The target is cytochrome c from Betaproteobacteria.

Target sequence: MRKALLLLTIIAATAGSAETEMSMDLMQNIEDTNKSLSSNIALANKQGAGDDAKELTRMFTEVEAHFVQKGGDARNAVDLAKQSKELSAEIASLVSTGKFEPATEAATTLSRTCRTCHTFYKKE

Starting minibinder sequence: SKNVDDMSDEEIKEAFAEVMMVIQPFLQQIDAAKDPEEKRKLRKEMSDFQEENEDVFEKYEELLNQ

This is the structural model for those sequences.
């Protein structure tokens, strides 16, 4: 069973490396995962919140890479994506150690930082 | 001063630029901070500032969609 899930992960990773990684689909997936994260934190669901936070970290790594490649005046978007990536990784750590109050604060900050980065994506 | 609903397109662009002039130093300070508690406090201050200006973000996004 878990080996079959790894095969599906490989297919998803291949799709995630395509030119469309900054598509509306990526931004929608980030928004949906943010909502899932907030819900799982509120429910004290360690595994669900941890999985969501790790998925966000992967997706923000893609967002950061996109704006680094774009260059030019996208520096704020690079910095925002970097902070979003670091914050989602911190949320994973907070949740894994049962620190749900700090995790809630961090998730609120992440949601607002996502909004700011999303605004730069629309600008491009 | 003005409610964002009363702002012209140019006023909204200027308001967003002012917001980003505040956010940029926060990002630099957060990146430079070595103490995890200092990072957390700076992120919270930036988050509070973003919340206070959510209406500017919404209006600027609407402008970009035209």
């Amino acid at each position: 069973m878990r080996k079959a899930l790894l095969l599906l992960t490989i297919i998803a990773a291949t799709a995630g490396s395509a030119e469309t990684e900054m598509s509306m689909d990526l931004m929608q997936n980030i928004e949906d995962t943010n909502k899932s994260l907030s819900s799982n934190i509120a429910l004290a669901n360690k595994q669900g919140a941890g999985d969501d936070a790790k998925e966000l970290t992967r997706m923000f790594t893609e967002v950061e890479a996109h704006f680094v490649q774009k260059g030019g005046d996208a520096r704020n978007a690079v910095d925002l994506a970097k902070q979003s990536k670091e914050l989602s990784a911190e949320i994973a750590s907070l949740v894994s150690t049962g620190k749900f109050e700090p995790a809630t604060e961090a998730a609120t900050t992440l949601s607002r930082t996502c909004r700011t980065c999303h605004t730069f994506y629309k600008k491009e | 001063s003005k409610n964002v609903d009363d702002m012209s397109d140019e006023e909204i662009k200027e308001a967003f630029a002012e917001v980003m002039m505040v956010i940029q130093p926060f990002l630099q300070q957060i990146d430079a901070a070595k103490d995890p508690e200092e990072k957390r406090k700076l992120r919270k201050e930036m988050s509070d500032f973003q919340e206070e200006n959510e209406d500017v973000f919404e209006k600027y996004e609407e402008l970009l969609n035209q």

Every structure and binding outcome described here is a computational prediction, not a measurement.

Problem: The binder's Glu51, on its second helix, lies against the target's Arg112 and forms a salt bridge with it. What does the swap Glu51Tyr do?

Solution: The predicted effect is positive, and this mutant becomes the best design so far. Tyr51 still rests on Arg112, without the salt bridge, while the binder's Arg43 loses a hydrogen bond to the target's Gln83. An aromatic ring may suit arginine's flat, charged end better than an acid does here.

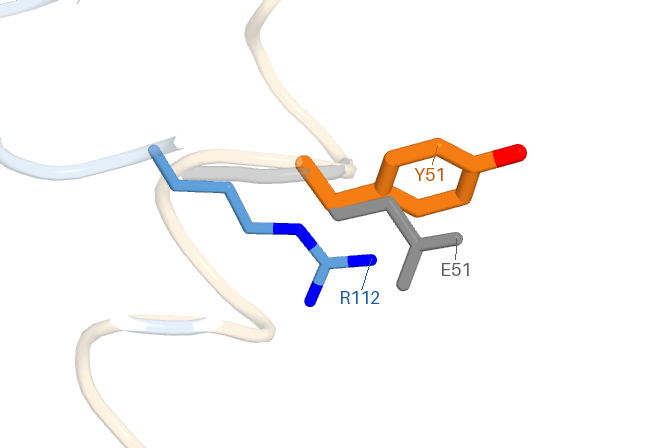
Glu51Tyr beside Arg112, with the old side chain in gray, the new one in orange and target residues in blue. These views use one predicted model apiece and draw its polar contacts as dashes; the text goes by what most predictions agree on, which may be fewer bonds.

Problem: Ile23, on the binder's first helix, only grazes the target's Leu80 and Thr116. How does Ile23Tyr fare?

Solution: The predicted effect is strongly negative, so Ile23 stays. The mutant cannot be placed reliably on the target. The ring may be too bulky for this space, though there are no dependable contacts to confirm it.

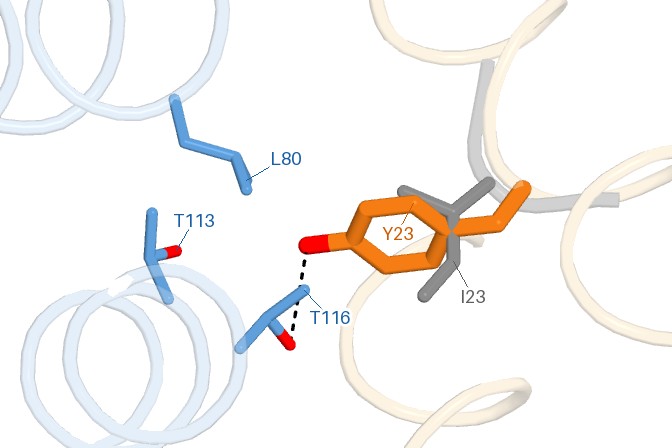
Ile23Tyr with the target's Leu80, Thr113 and Thr116.

Problem: The binder's Arg43, on the second helix, leans on the target's Leu87. What follows from Arg43Lys?

Solution: The swap has a large negative predicted effect and is dropped. Lys43 gains a salt bridge with the target's Glu90 but leaves Leu87. Since both side chains are positive, arginine's shape and its contact with the leucine probably matter more than charge alone.

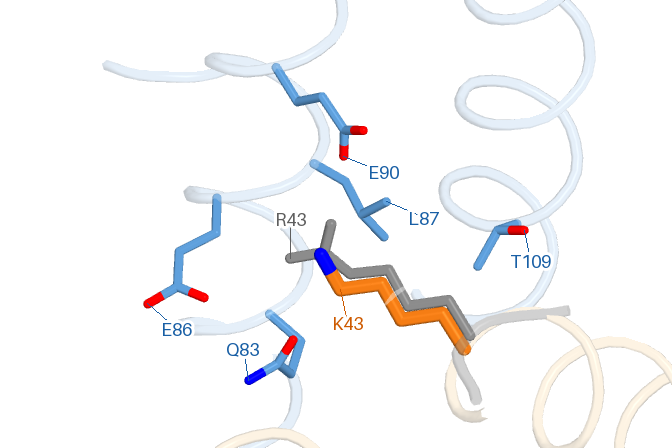
Arg43Lys with the target's Glu86, Leu87 and Glu90.

Problem: Leu27, on the binder's first helix, sits against the target's Asp79, Leu80 and Gln83. What happens with Leu27Gln?

Solution: Leu27 is retained, because the predicted effect is negative. Gln27 keeps Asp79 and Leu80 but loses Gln83. A polar amide is probably a poorer neighbor for Leu80, and gains elsewhere, including a salt bridge from the binder's Asp48 to the target's Arg112, do not compensate.

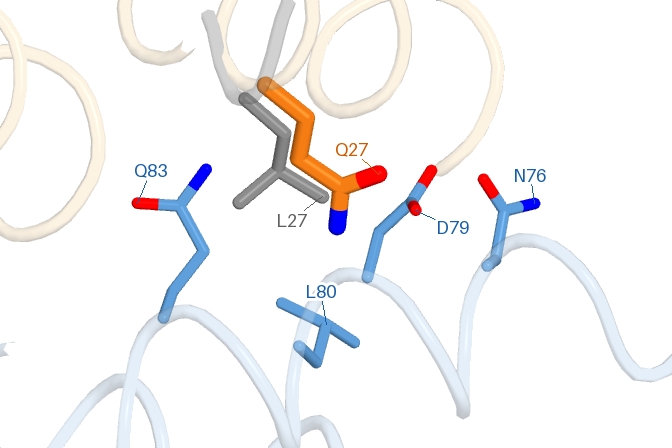
Leu27Gln with the target's Asp79, Leu80 and Gln83.

Problem: The binder's Phe57, on the second helix, rests on the target's Thr116. What is the effect of Phe57Asn?

Solution: The predicted effect is neutral, and Phe57 remains. Asn57 hydrogen-bonds to the target's Thr119, and the binder's Glu61 gains a hydrogen bond to the target's His118. These polar contacts may offset the loss of the ring.

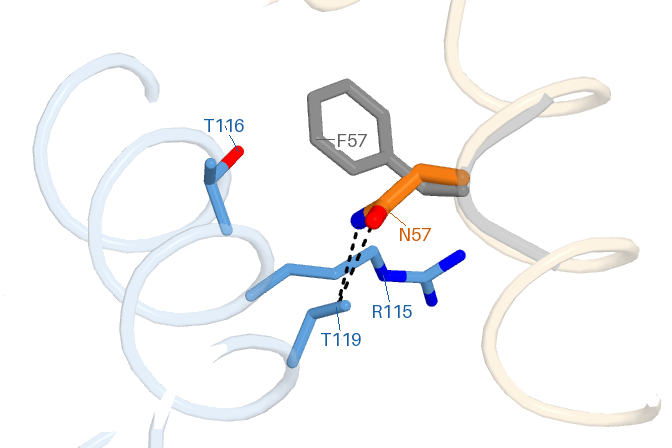
Phe57Asn with the target's Thr116 and Thr119.

Problem: Ser47, on the binder's second helix, touches the target's Thr109 and hydrogen-bonds to its Arg112. How does Ser47Gln compare?

Solution: With a sharply negative predicted effect, this mutant is discarded. No trustworthy bound arrangement emerges. The longer side chain probably lacks room where the helix passes the target.

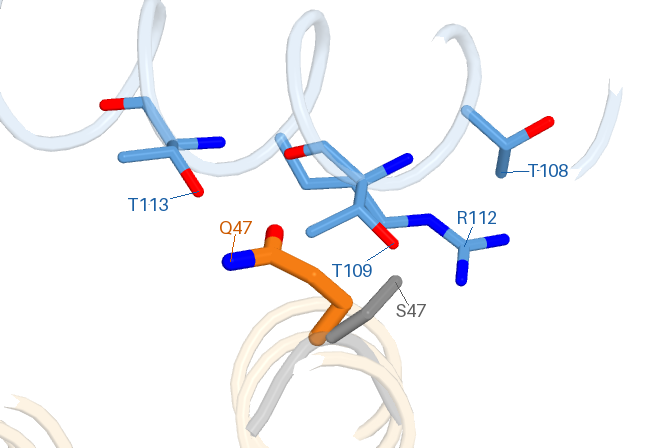
Ser47Gln laid onto the earlier design's pose, with the target's Thr109 and Arg112.

Problem: Starting again from Ser47, with its contacts to the target's Thr109 and Arg112, what does Ser47Gly do?

Solution: Here the predicted effect is positive, and Gly47 joins Tyr51 in the best design so far. Glycine only brushes Arg112, but other binder residues gain: Arg43 hydrogen-bonds to the target's Gln83, Asp48 forms a salt bridge with Arg112, and Phe57 meets Thr119. Removing the side chain may let the helix settle more snugly.

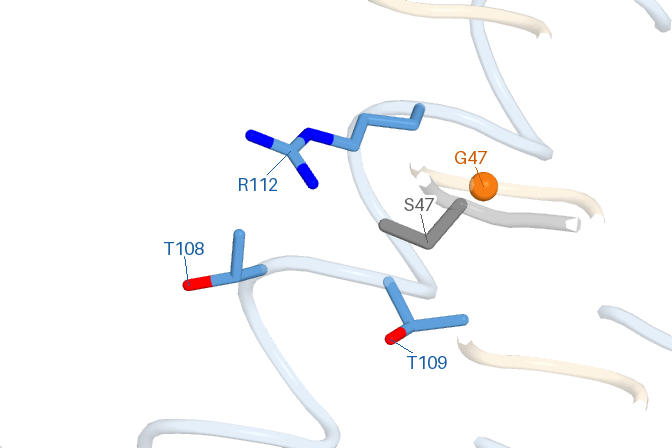
Ser47Gly with the target's Thr108, Thr109 and Arg112.

Problem: With Gly47 in place, the binder's Leu27 contacts the target's Asp79 and Leu80. What does Leu27Gln do in this setting?

Solution: The predicted effect is again negative, and the swap is set aside. Gln27 keeps both contacts and hydrogen-bonds to the backbone of Leu80. The binder's Gln24 and Asp31 also gain hydrogen bonds, but its Arg40, Glu61 and Leu64 lose contacts. The position seems to prefer a nonpolar side chain even when an amide finds a partner.

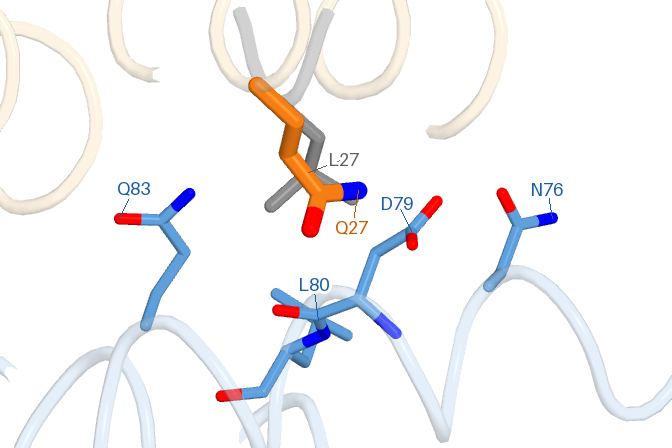
Leu27Gln on the Gly47 design, with the target's Asp79 and Leu80.

Problem: Asp31, on the binder's first helix, forms a salt bridge with the target's Lys82. What comes of Asp31Pro?

Solution: A large negative effect is predicted, so Asp31 stays. Pro31 merely skims the target's Gln83, and the binder's Phe57 loses contact with the target's Thr119. Proline removes the charge pair and may also distort the helix; this mutant cannot separate the two causes.

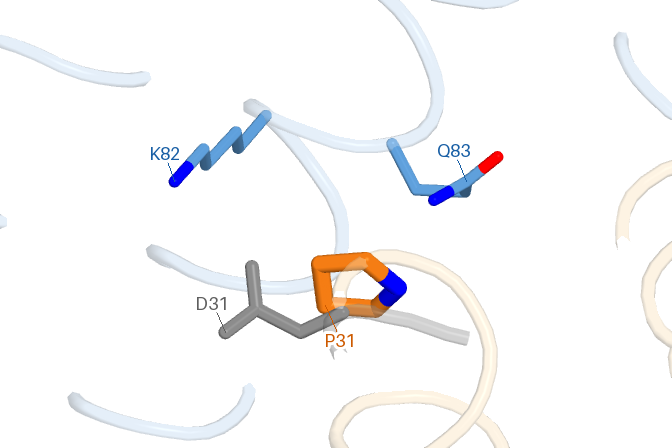
Asp31Pro with the target's Lys82 and Gln83.

Problem: The binder's Glu61, on the second helix, hydrogen-bonds to the target's His118 and Thr119 and lies against the latter. How does Glu61Thr fare?

Solution: The predicted effect is heavily negative, and Glu61 is kept. Thr61 makes only faint contact with Thr119 and Lys122, while the binder's Arg40 switches its salt bridge from the target's Glu105 to Glu90. Threonine is probably too short to replace glutamate's hydrogen bonds.

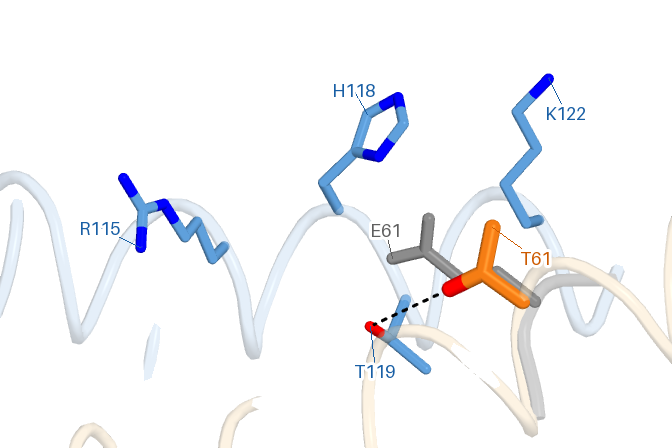
Glu61Thr with the target's His118, Thr119 and Lys122.

Problem: The binder's Ile23 still touches the target's Leu80 and Thr116 only lightly. What happens with Ile23Gly?

Solution: This mutant is rejected for a strongly negative predicted effect. Gly23 has no lasting target contact, and the binder's Arg40 again trades Glu105 for Glu90. Isoleucine's light contacts hardly explain so large a loss. It may fill a space or support the binder's fold in a way that neither glycine nor tyrosine can.

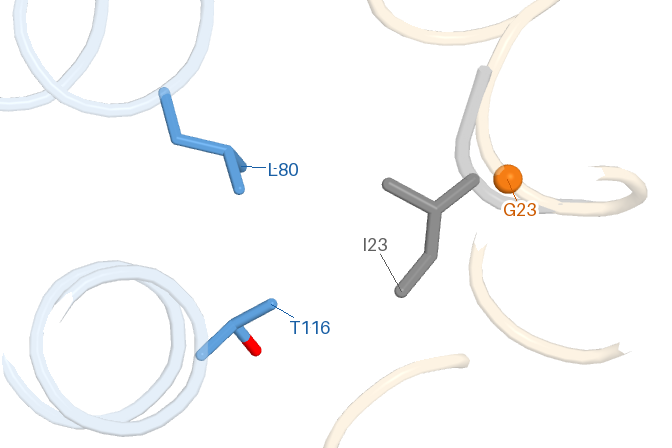
Ile23Gly with the target's Leu80 and Thr116.

Problem: The binder's Leu27 lies against the target's Asp79 and Leu80. What is the effect of Leu27Met?

Solution: The predicted effect is positive, so Met27 enters the best design so far. It keeps both contacts and also reaches the target's Gln83. The binder's Gln24 gains hydrogen bonds to Asn76 and Asp79, and its Asp31 to Gln83, although its Ile30 and Arg43 lose Gln83 and Arg43 loses a salt bridge with Glu86. Methionine probably fits because it is long and flexible yet, unlike glutamine, nonpolar.

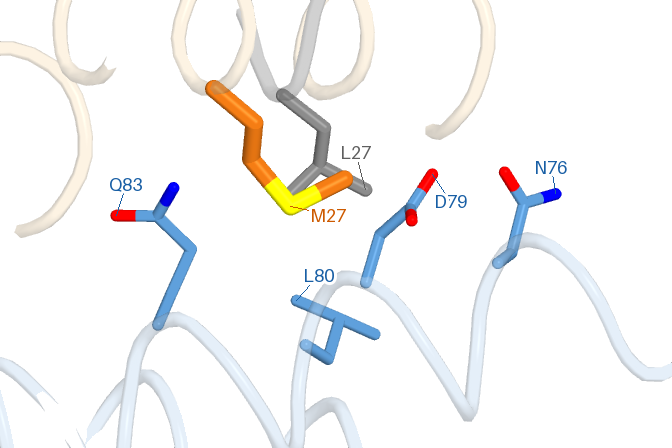
Leu27Met with the target's Asp79, Leu80 and Gln83.

Problem: Glu14, on the binder's first helix, makes no consistent contact with the target. What does Glu14Gln do?

Solution: The predicted effect is negligible, and the swap is not carried forward. Gln14 also stays clear of the target, so the charge here seems to matter little.

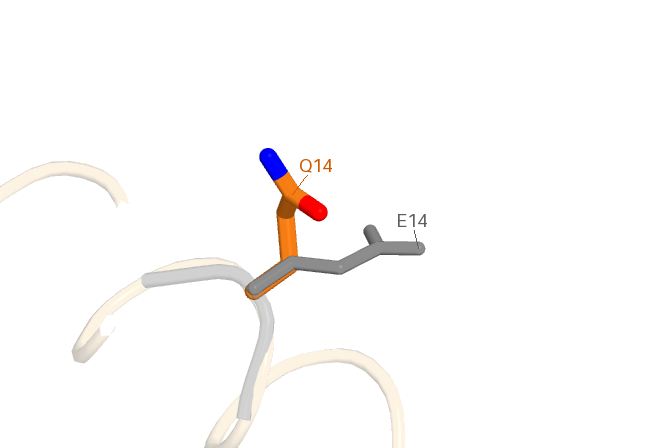
Glu14Gln, with no target residue close enough to be drawn.

Problem: The binder's Glu61 now forms a salt bridge with the target's Arg115, hydrogen-bonds to His118 and rests on Thr119. What follows from Glu61Gly?

Solution: The swap's predicted effect is negative, which leaves Glu61 in place. Gly61 retains just a trace of contact with Thr119. Elsewhere, the binder's Arg43 regains the target's Glu86 and its Gln50 shifts from Arg112 to Thr116. As with threonine, losing the long acid is the likely cost, though the contacts do not explain why glycine does less harm.

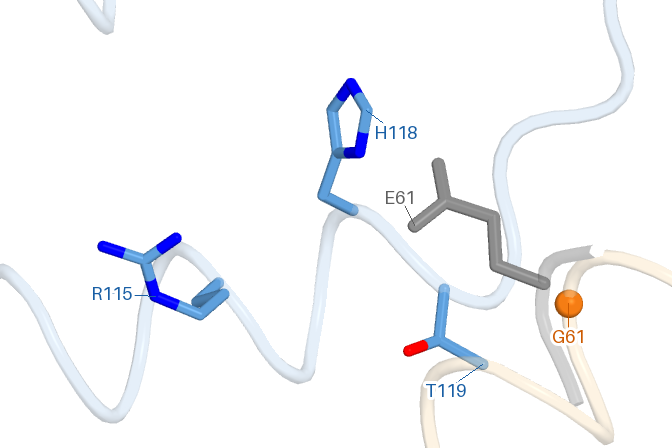
Glu61Gly with the target's Arg115, His118 and Thr119.

Problem: The binder's Gly47 makes glancing contact with the target's Thr109 and Arg112. How does Gly47Asp compare?

Solution: The predicted effect is severely negative, and Gly47 stays. No convincing complex is modelled. An acid could in principle pair with Arg112, but there is probably no room for it.

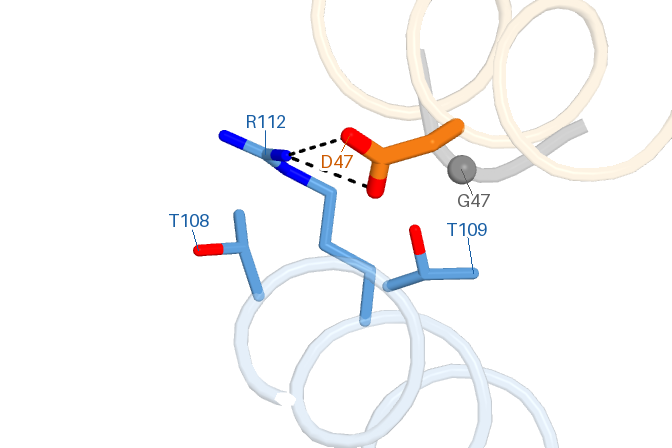
Gly47Asp with the target's Thr108, Thr109 and Arg112.

Problem: From the same Gly47, just touching the target's Thr109 and Arg112, what does Gly47Tyr do?

Solution: This swap also has a large negative predicted effect and is not adopted. The binder's position on the target becomes uncertain. Amide, acid and aromatic side chains all fare badly here, which points to size as the limit.

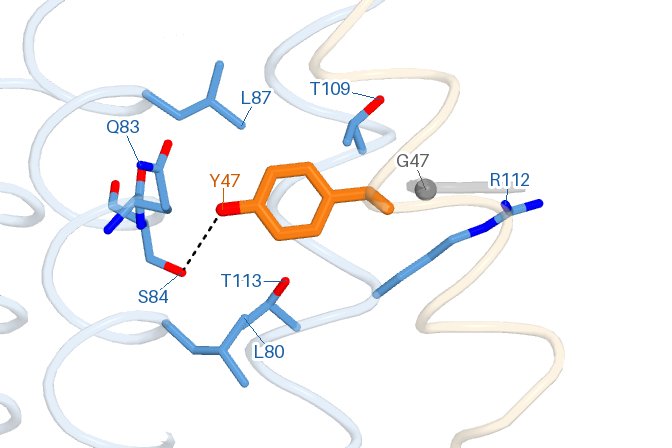
Gly47Tyr with the target's Gln83, Leu87, Thr109 and Arg112.

Problem: Asp5, in a loop near the binder's N-terminus, has no stable contact with the target. What comes of Asp5Glu?

Solution: The predicted effect is essentially nil, so Asp5 remains. Glu5 makes no steady contact either, as expected for a conservative swap away from the interface.

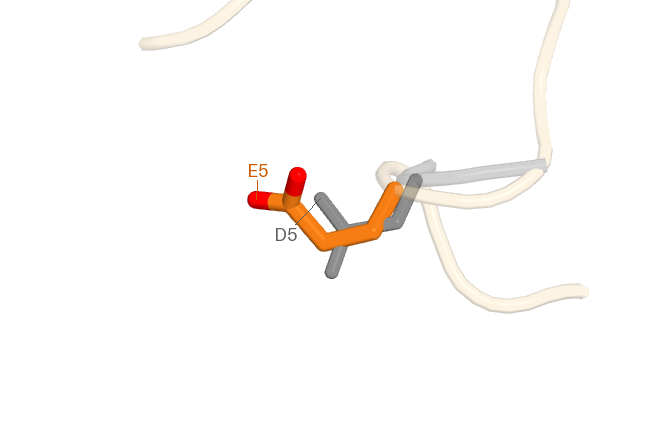
Asp5Glu, with no target residue near enough to be drawn.

The best design overall is Leu27Met + Ser47Gly + Glu51Tyr. Its predicted improvement over the start is large, and its interface is modelled with confidence.

Final sequence: SKNVDDMSDEEIKEAFAEVMMVIQPFMQQIDAAKDPEEKRKLRKEMGDFQYENEDVFEKYEELLNQ

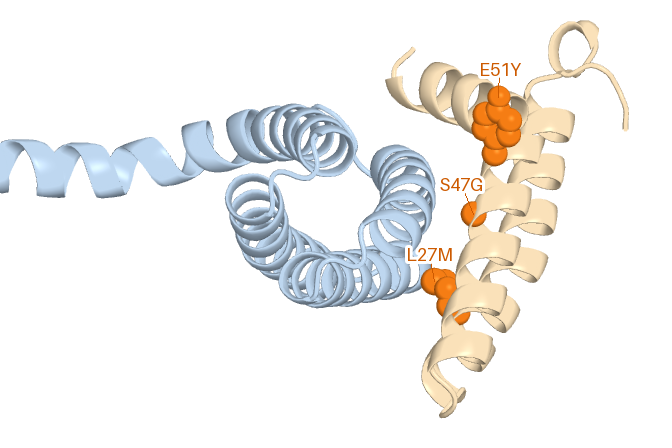
The final complex, with the target in pale blue, the binder in pale orange and the side chains that differ from the start as orange spheres.

On the binder's first helix, the predictions favor a flexible nonpolar side chain at 27, against the target's Asp79, Leu80 and Gln83, with isoleucine kept at 23 and aspartate at 31 facing the target's Lys82. The binder's Phe16 and Met20 cover the target's Phe120, and its Gln24 hydrogen-bonds to Asn76 and Asp79, though none of these three was varied.

On the second helix, the predictions favor arginine at 43 against the target's Leu87, glycine at 47, tyrosine at 51 against Arg112, and glutamate at 61 reaching Arg115, His118 and Thr119. The binder's Asp48 and Gln50, both untested, also engage Arg112. Position 57 accepts phenylalanine or asparagine, and conservative swaps at 5 and 14 make little difference.

The predictions argue against anything larger than serine at 47, glutamine at 27, tyrosine or glycine at 23, proline at 31, lysine at 43 and short side chains at 61. On this target, a good fit appears to count for more than an added salt bridge or hydrogen bond.